# Mutations in a minibinder against a HEAT repeat domain-containing protein

A tryptophan set in a helix, with leucine and phenylalanine nearby and acidic residues on its flanks, marked the site on the target, a HEAT repeat domain-containing protein from Methanomassiliicoccales. The binder was a helical minibinder of 80 residues. Binding was never measured; all structures and outcomes here were computed predictions.

Target sequence: MTEHIDDDLQSYFDGLMNDLNEDKDRSDELDELFQWTFLGDAEAKRRASWCVAKMAQNGIQDQRIIDILVPLTECIDPDTRYNVAWGIGEMARIGIGDDRCVNIIMELMCDLDSKVRAKAFWAATMLRDVLGIRDASLSDRIDSSDIQ

Starting binder sequence: SPNNGGITDEEFEAIQEEAKRVAFNIRKIFREHDVDEDTKEEAREIFDDMREALEAGNRAKYREGVEQLRAILDRLEAAL

Backbone model:
């Protein structure tokens, strides 16, 4: 039973990730991806976070991407946390973000994993410089990280 | 602490595995067939309730959601 569902989920994600690498618009899958962020195991969460971050990189302007990424911020898996920072930064780069994005990115700039910190720093600059968020704490955090 | 509702960790793992199976099969039907928007909205509301129950540690409420999804799946399968 469990093995049967895992194989089906793997095939689902493999197909979706292939489509996204081909720059296909699969935003029709966003509701299902949200479902897997709480029903799925660590692997499903990682793959879902990658898919929505990749959609953002491909230019999909859909708020659900942020809604899906927000609850994944505290995942144990650093690859998932990296994808959160990546997706938020990509959404900021195309003009989409909300107040949750600032708090999350500031948290990830202090992450234990250096790759997460680096991606979060990039996302912070997208929030400030491209999305135009005027937040003193964000600006202070970016300036502190530059000095280091 | 979580509201276990008398549901052991082992029992809850089984409930979560059932949730995955039912959810996957519902979504498969949504992808492969024309399903009315009312049924899709009903499922979405149940998933939202389950997410909230999980965040609150309310195992009994989560199990109720799985049972509701099972009823949707049964109805969808009967209509095929």
């Amino acid at each position: 039973m469990t093995e049967h569902i895992d194989d089906d989920l793997q095939s689902y994600f493999d197909g979706l990730m292939n489509d996204l690498n081909e720059d296909k618009d699969r935003s029709d899958e966003l509701d299902e991806l949200f479902q897997w962020t709480f029903l799925g195991d660590a692997e499903a969460k990682r793959r879902a976070s990658w898919c929505v971050a990749k959609m953002a990189q491909n230019g999909i302007q859909d708020q659900r991407i942020i809604d899906i990424l927000v609850p994944l911020t505290e995942c144990i898996d650093p690859d998932t946390r990296y994808n959160v920072a990546w997706g938020i930064g990509e959404m900021a780069r195309i003009g989409i973000g909300d107040d949750r994005c600032v708090n999350i990115i500031m948290e990830l700039m202090c992450d234990l994993d250096s790759k997460v910190r680096a991606k979060a720093f990039w996302a912070a600059t997208m929030l400030r410089d491209v999305l135009g968020i005027r937040d003193a704490s964000l600006s202070d955090r970016i300036d502190s990280s530059d000095i280091q | 602490s979580p509201n276990n509702g008398g549901i052991t960790d082992e029992e809850f793992e089984a409930i979560q595995e059932e949730a995955k199976r039912v959810a996957f099969n519902i979504r498969k039907i949504f992808r492969e067939h024309d399903v009315d928007e009312d049924t899709k909205e009903e499922a979405r509301e149940i998933f939202d309730d389950m997410r909230e129950a999980l965040e609150a540690g309310n195992r009994a409420k989560y199990r109720e959601g799985v049972e509701q999804l099972r009823a949707i799946l049964d109805r969808l399968e009967a209509a095929l």

In binder helix 1, Lys20 and Phe24 lay against target Trp36, Arg27 hydrogen-bonded to target Gln35, and Arg31 paired with target Glu32. In helix 2, Arg44 paired with target Asp31, while Phe47, Arg51 and Leu54 gathered around target Phe38. Each mutant was made from the running best, initially this design, and compared with it. All mutations were in the binder.

1. The predicted outcome of Ala23Ser, Arg27Tyr and Arg51Tyr was a greatly destabilized complex. In helix 1, Ala23 had grazed target Gln35 and Leu39, and Arg27 had lain against Asp31, Glu32 and Gln35. Arg51 in helix 2 had rested on target Phe34 and Phe38. The mutant could not be placed reliably, leaving its contacts unknown, although removing two positive charges near an acidic surface may have contributed.

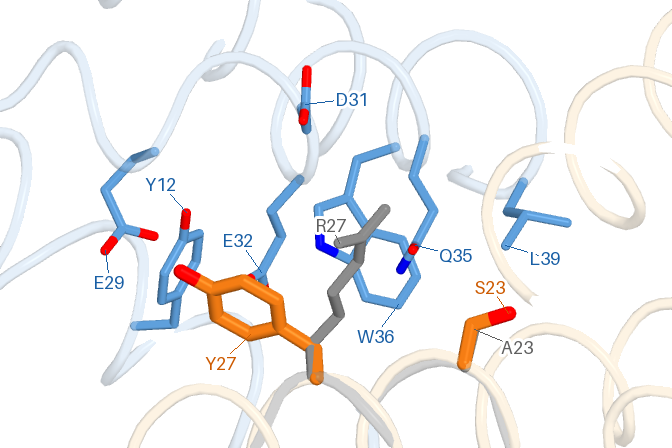
Arg27Tyr and Ala23Ser overlaid on the earlier pose near target Asp31, Glu32, Gln35 and Leu39, with old side chains gray, new ones orange and target residues blue. Throughout, dashed lines are the polar contacts of just the one model drawn; the text goes by what most predictions agree on, which may be fewer bonds.

2. Arg27Ala with Arg51Met was expected to weaken binding severely. Alanine was probably too short to reach target Asp31, Glu32 and Gln35, and its side chain could not supply the arginine's hydrogen bond. Methionine offered a flexible but uncharged chain to target Phe34 and Phe38. No dependable arrangement emerged, and the two effects could not be separated.

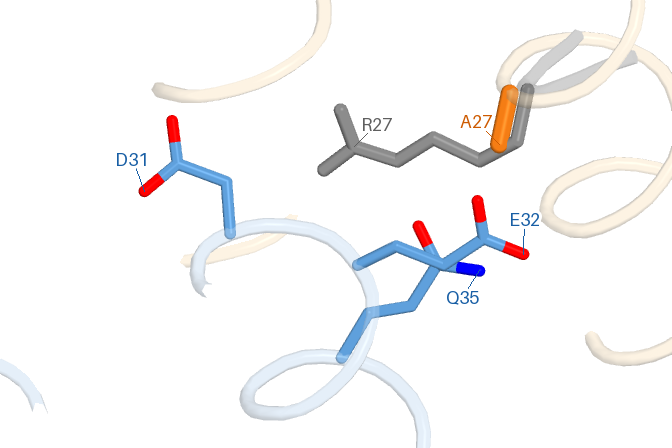
Arg27Ala overlaid on the earlier pose beside target Asp31, Glu32 and Gln35.

3. The mutant carrying Lys20Thr and Ala23Glu was judged highly detrimental to modelled binding. In helix 1, a short, branched threonine replaced the lysine that had stretched across target Trp36 and Leu39, and a carboxylate was added at the position facing Gln35 and Leu39. Either could have disturbed this largely nonpolar patch, but the mutant's placement was too uncertain to tell.

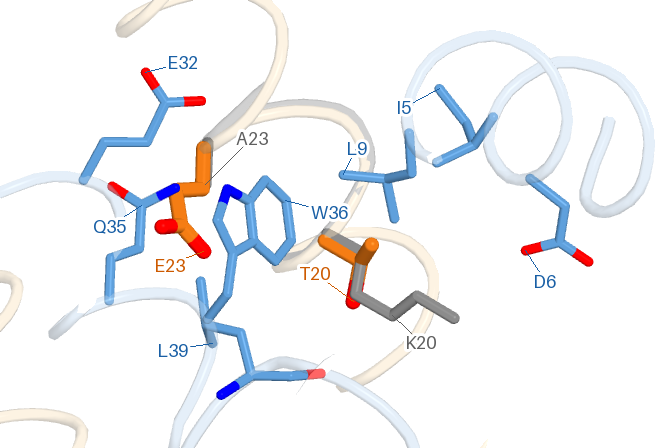
Ala23Glu and Lys20Thr overlaid on the earlier pose near target Gln35, Trp36 and Leu39.

4. Predicted affinity following Phe24Ile, Arg31Leu and Arg44Asp fell far below that of the running best. Phe24 had covered target Asp8, Leu9 and Trp36, while the arginines had formed salt bridges to target Glu32 and Asp31. No credible complex was obtained. Neither arginine's replacement could keep its bridge, and binder Asp44 may have repelled target Asp31.

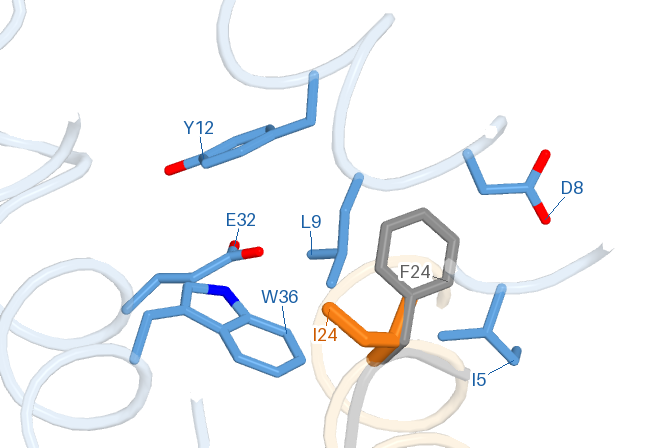
Phe24Ile overlaid on the earlier pose among target Ile5, Asp8, Leu9 and Trp36.

5. When the binder carried Glu17Pro, Phe24Met and Arg51Lys, its computed affinity fell. Met24 kept target Leu9 and Trp36 but exchanged Asp8 for Ile5, and Lys51 stayed on Phe34 and Phe38. Pro17 lost a marginal contact with target Thr2 and may have strained helix 1. Elsewhere, binder Lys20 left target Leu39 and paired with Asp41, binder Arg27 left Asp31, and binder Gln16 and Met50 reached Phe38 as Phe47 withdrew. These exchanges suggested a shifted, less favorable fit.

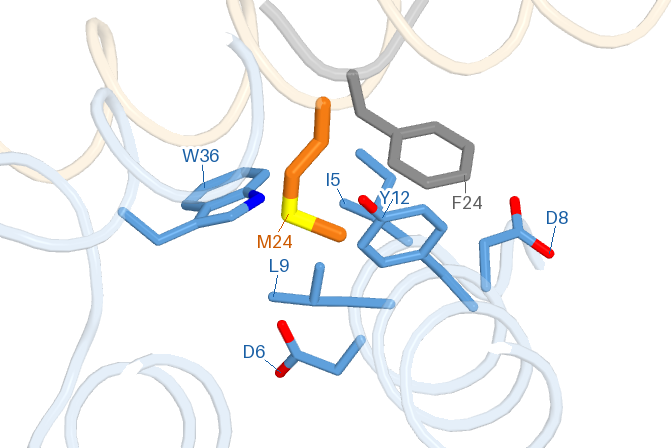
Phe24Met among target Ile5, Asp8, Leu9 and Trp36.

6. The modelled outcome of Ala23Val with Ala71Glu was a much less stable complex. Val23 pressed on target Leu39, which alanine had only brushed, but binder Arg27 and Arg44 both lost hold of target Asp31. Position 71 in helix 3 made no lasting contact in either form. The branched valine may have wedged the helices apart, although an effect of the added negative charge could not be excluded.

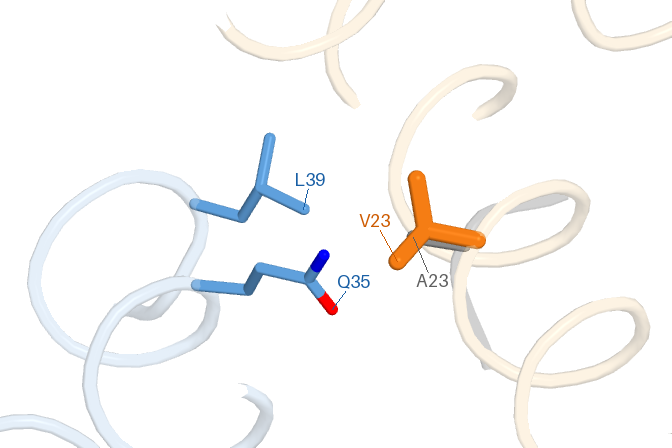
Ala23Val beside target Gln35 and Leu39.

7. Glu17Asn, Lys20Leu and Ala23Tyr together were expected to weaken binding sharply. All lay in helix 1, where Glu17 had scarcely reached target Thr2 and the other two had faced the patch around target Leu39. The mutant had no well-defined position on the target. Crowding by tyrosine and loss of the lysine were both plausible causes, and the starting design remained the running best.

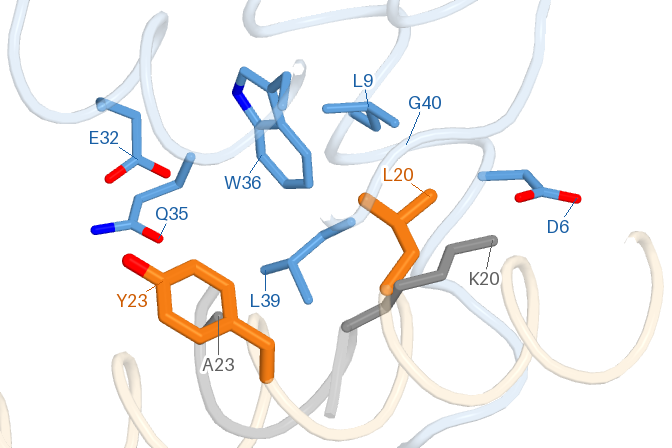
Lys20Leu and Ala23Tyr near target Asp6, Gln35, Trp36 and Leu39.

8. The mutant carrying Arg27Phe and Phe47Met was judged highly beneficial to predicted binding and became the running best. Phe27 in helix 1 lay against target Glu32 and Gln35, without the arginine's hydrogen bond or its contact with Asp31. Met47 in helix 2 kept target Gln35 but gave up Phe38 and Leu39. The contacts alone did not explain the gain. A rigid ring may have covered the aliphatic parts of Glu32 and Gln35 well, but neither mutation was tested alone.

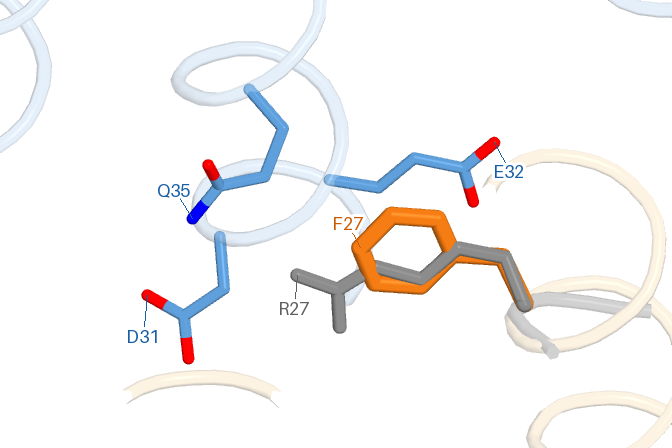
Arg27Phe beside target Asp31, Glu32 and Gln35.

9. Computed affinity following Phe30Tyr, Met47Phe and Leu54Phe increased, and all three were carried forward with Phe27. The restored Phe47 touched target Leu39 as well as Gln35. Phe54 in helix 2 took over the leucine's contact with target Phe38, now joined by binder Met50 and Tyr62, and Phe27 extended to target Asp31. Tyr30 in helix 1 made no persistent contact. Fuller enclosure of Phe38 was a plausible reason, though no single mutation could be credited.

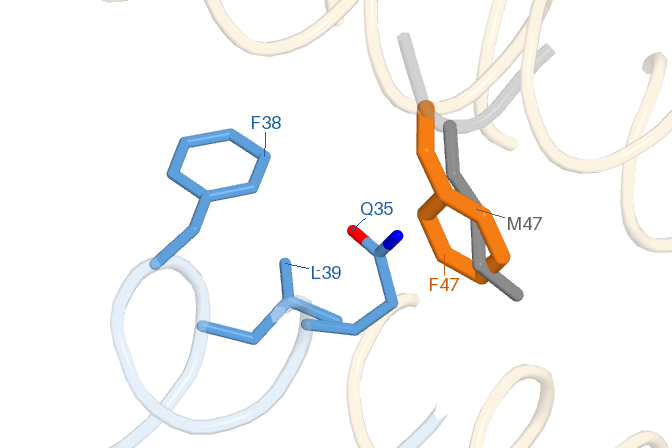
Met47Phe near target Gln35, Phe38 and Leu39.

10. With Lys20Met, Phe24Asp and Arg31Asn in the binder, predicted affinity dropped steeply. In the running best, Lys20 lay along target Ile5, Trp36 and Leu39 and paired with Asp6; Met20 turned to Gly40 and Asp41 instead. Asp24 lost target Asp8 and Leu9 and put a charge against Ile5 and Trp36, which was probably costly. Asn31 hardly reached target Tyr12 and Glu32. A new salt bridge from binder Lys28 to target Asp8 evidently did not compensate.

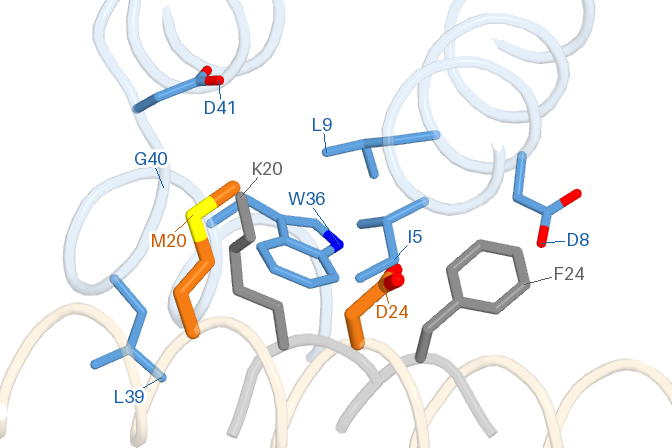
Phe24Asp and Lys20Met near target Ile5, Trp36, Gly40 and Asp41.

11. The computed outcome of Ala19Leu, Asn25Trp and Phe27Glu was strong destabilization of the complex. In helix 1, Ala19 had only skimmed target Leu39, and Asn25 had made no stable contact. Phe27 had covered target Asp31, Glu32 and Gln35, so a glutamate there would probably have met like charges. This remained an inference, since the mutant could not be positioned with confidence.

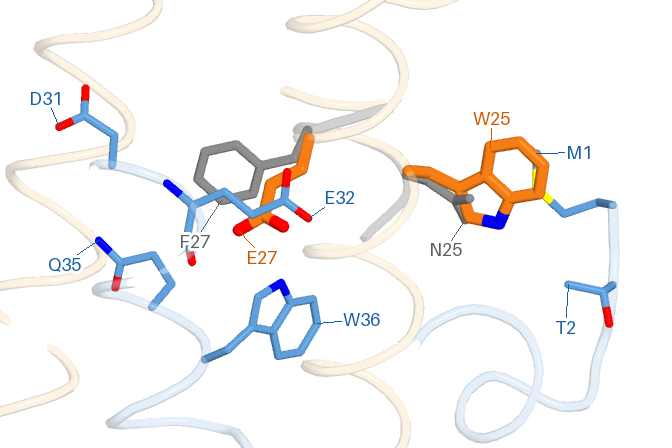
Phe27Glu and Asn25Trp overlaid on the earlier pose with target Met1, Asp31, Glu32 and Gln35.

12. Phe24Met, Phe47Tyr and Arg51Ala were expected to weaken binding greatly. Met24 lost target Ile5, and Ala51 lost target Phe34. Tyr47 added a contact with target Phe38, but binder Phe54 and Tyr62 came away from that ring, and binder Lys20 no longer paired with Asp6. The smaller side chains and the added hydroxyl may together have loosened both nonpolar patches.

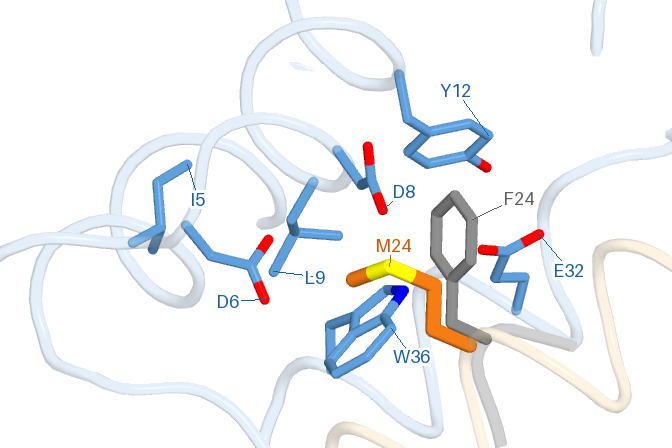
Phe24Met among target Ile5, Asp8, Leu9 and Trp36.

13. The mutant carrying Lys20Ile, Ala23Gly and Arg51Glu was judged very detrimental to computed binding. Ile20 retained target Trp36 and Leu39 but lost Ile5 and the salt bridge to Asp6. Gly23 only brushed target Trp36, and Glu51 kept Phe38 but not Phe34. The more negative binder probably suited the acidic target poorly, and glycine may also have made helix 1 less stable.

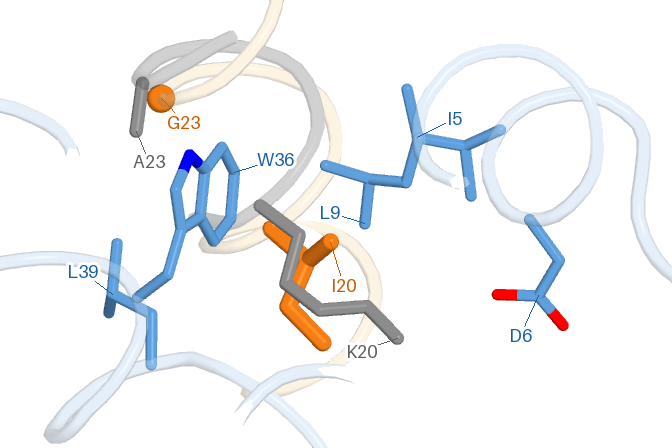
Lys20Ile and Ala23Gly near target Ile5, Asp6, Trp36 and Leu39.

14. Modelled affinity following Lys20Leu, Arg31Lys and Tyr62Trp decreased greatly. Leu20 added target Leu9 to the lysine's nonpolar contacts but could not pair with Asp6. Lys31 preserved the salt bridge to target Glu32 while losing Tyr12. Trp62 in helix 3 reached target Leu39 as well as Phe38, and binder Ala23 and Phe27 settled against Trp36. The broader packing apparently did not replace what the lysine's charge or the arginine's flat guanidinium group had provided.

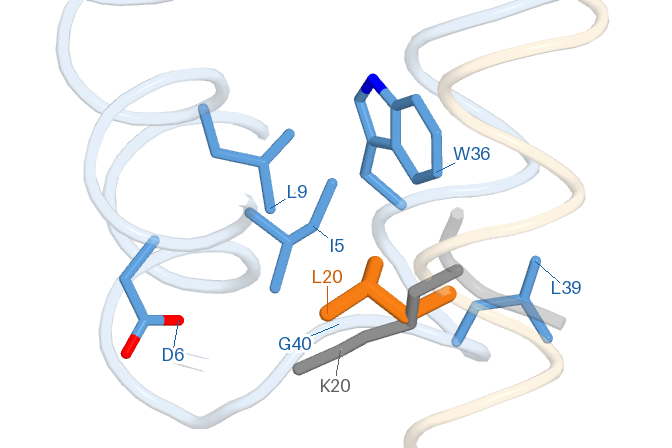
Lys20Leu among target Ile5, Asp6, Leu9, Trp36 and Leu39.

15. When the binder carried Arg31Val and Phe47His, its expected affinity fell sharply. Valine lacked the length and charge with which Arg31 had engaged target Tyr12 and Glu32. Histidine offered a smaller, more polar ring where Phe47 had met target Gln35 and Leu39. Either change may have mattered, but no trustworthy arrangement of the complex was found.

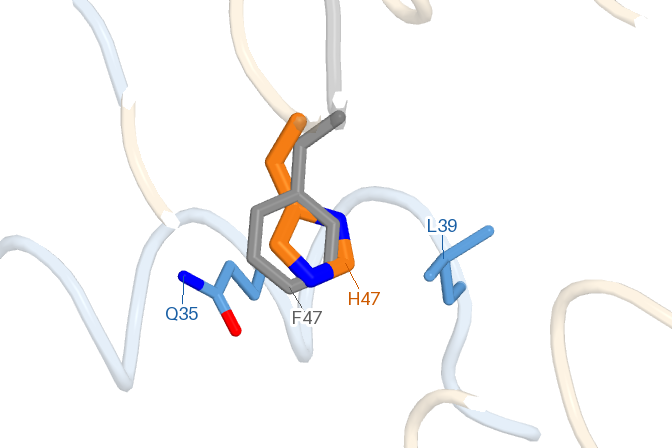
Phe47His overlaid on the earlier pose beside target Gln35 and Leu39.

16. The predicted outcome of Glu17Lys with Phe47Trp was a far less stable complex. At the edge of the interface, position 17 traded a glancing contact with target Ile5 for one with Glu3. Trp47 kept target Gln35 but lost Leu39, as did binder Lys20. The larger ring may have fitted poorly and left Leu39 less covered, although these modest changes did not fully explain so large a loss.

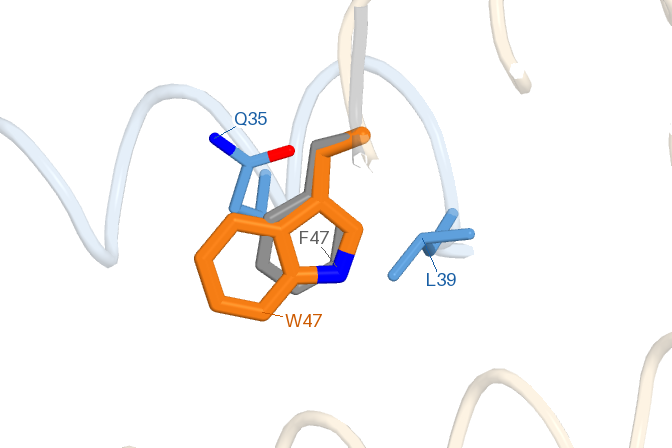
Phe47Trp beside target Gln35 and Leu39.

17. Glu17Trp with Ala23Leu was expected to weaken binding severely. Trp17 rested on target Asp6, and Leu23 pressed against Gln35, Trp36 and Leu39. Meanwhile binder Lys20 lost its salt bridge to Asp6, and binder Met50 left target Phe38. As with valine, added bulk at position 23 accompanied local gains and losses elsewhere, suggesting that it hindered close seating of the helices.

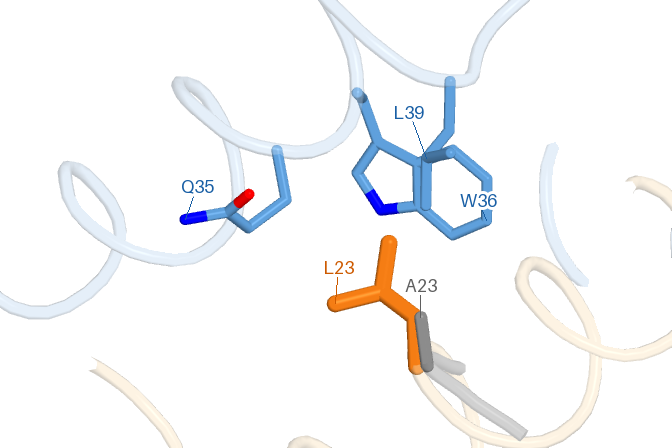
Ala23Leu beside target Gln35, Trp36 and Leu39.

The best design overall was mutant 9, which differed from the start by Arg27Phe, Phe30Tyr and Leu54Phe. It was predicted to bind far better than the starting design, with a confidently modelled interface.

Final binder sequence: SPNNGGITDEEFEAIQEEAKRVAFNIFKIYREHDVDEDTKEEAREIFDDMREAFEAGNRAKYREGVEQLRAILDRLEAAL

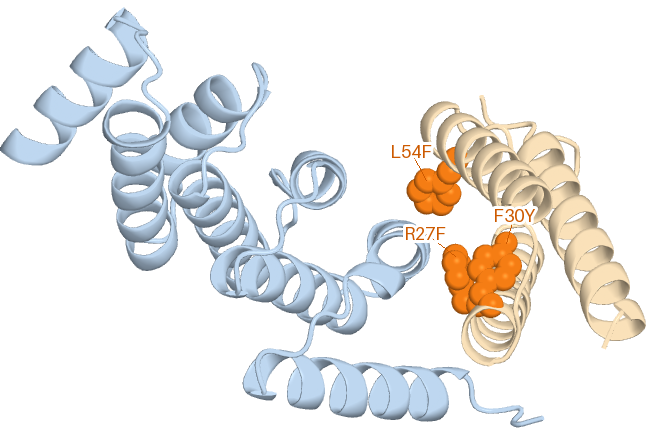
The whole final complex, with the target pale blue, the binder pale orange and side chains that differ from the start as orange spheres.

The predictions favored an aromatic center bordered by positive charges, although mutations always came in groups and each preference was therefore inferred. In the center, binder Phe24 covered target Ile5, Asp8, Leu9 and Trp36, binder Phe27 lay over Asp31, Glu32 and Gln35, and binder Phe47 met Gln35 and Leu39. Binder Met50, Arg51, Phe54 and Tyr62 surrounded target Phe38. At the border, the predictions favored long basic side chains, with binder Lys20, Arg31 and Arg44 paired to target Asp6, Glu32 and Asp31, respectively, and the first two also resting on aromatic rings.

The predictions also favored keeping alanine at binder position 23, since mutants with glycine or any larger residue tried there fared much worse. They disfavored combinations that replaced Lys20, Phe24, Arg31 or Arg51, put acidic residues into the interface, or exchanged Phe47 for histidine, tyrosine or tryptophan. Extra nonpolar contact was not in itself a sign of better predicted binding, particularly when a salt bridge was lost alongside it.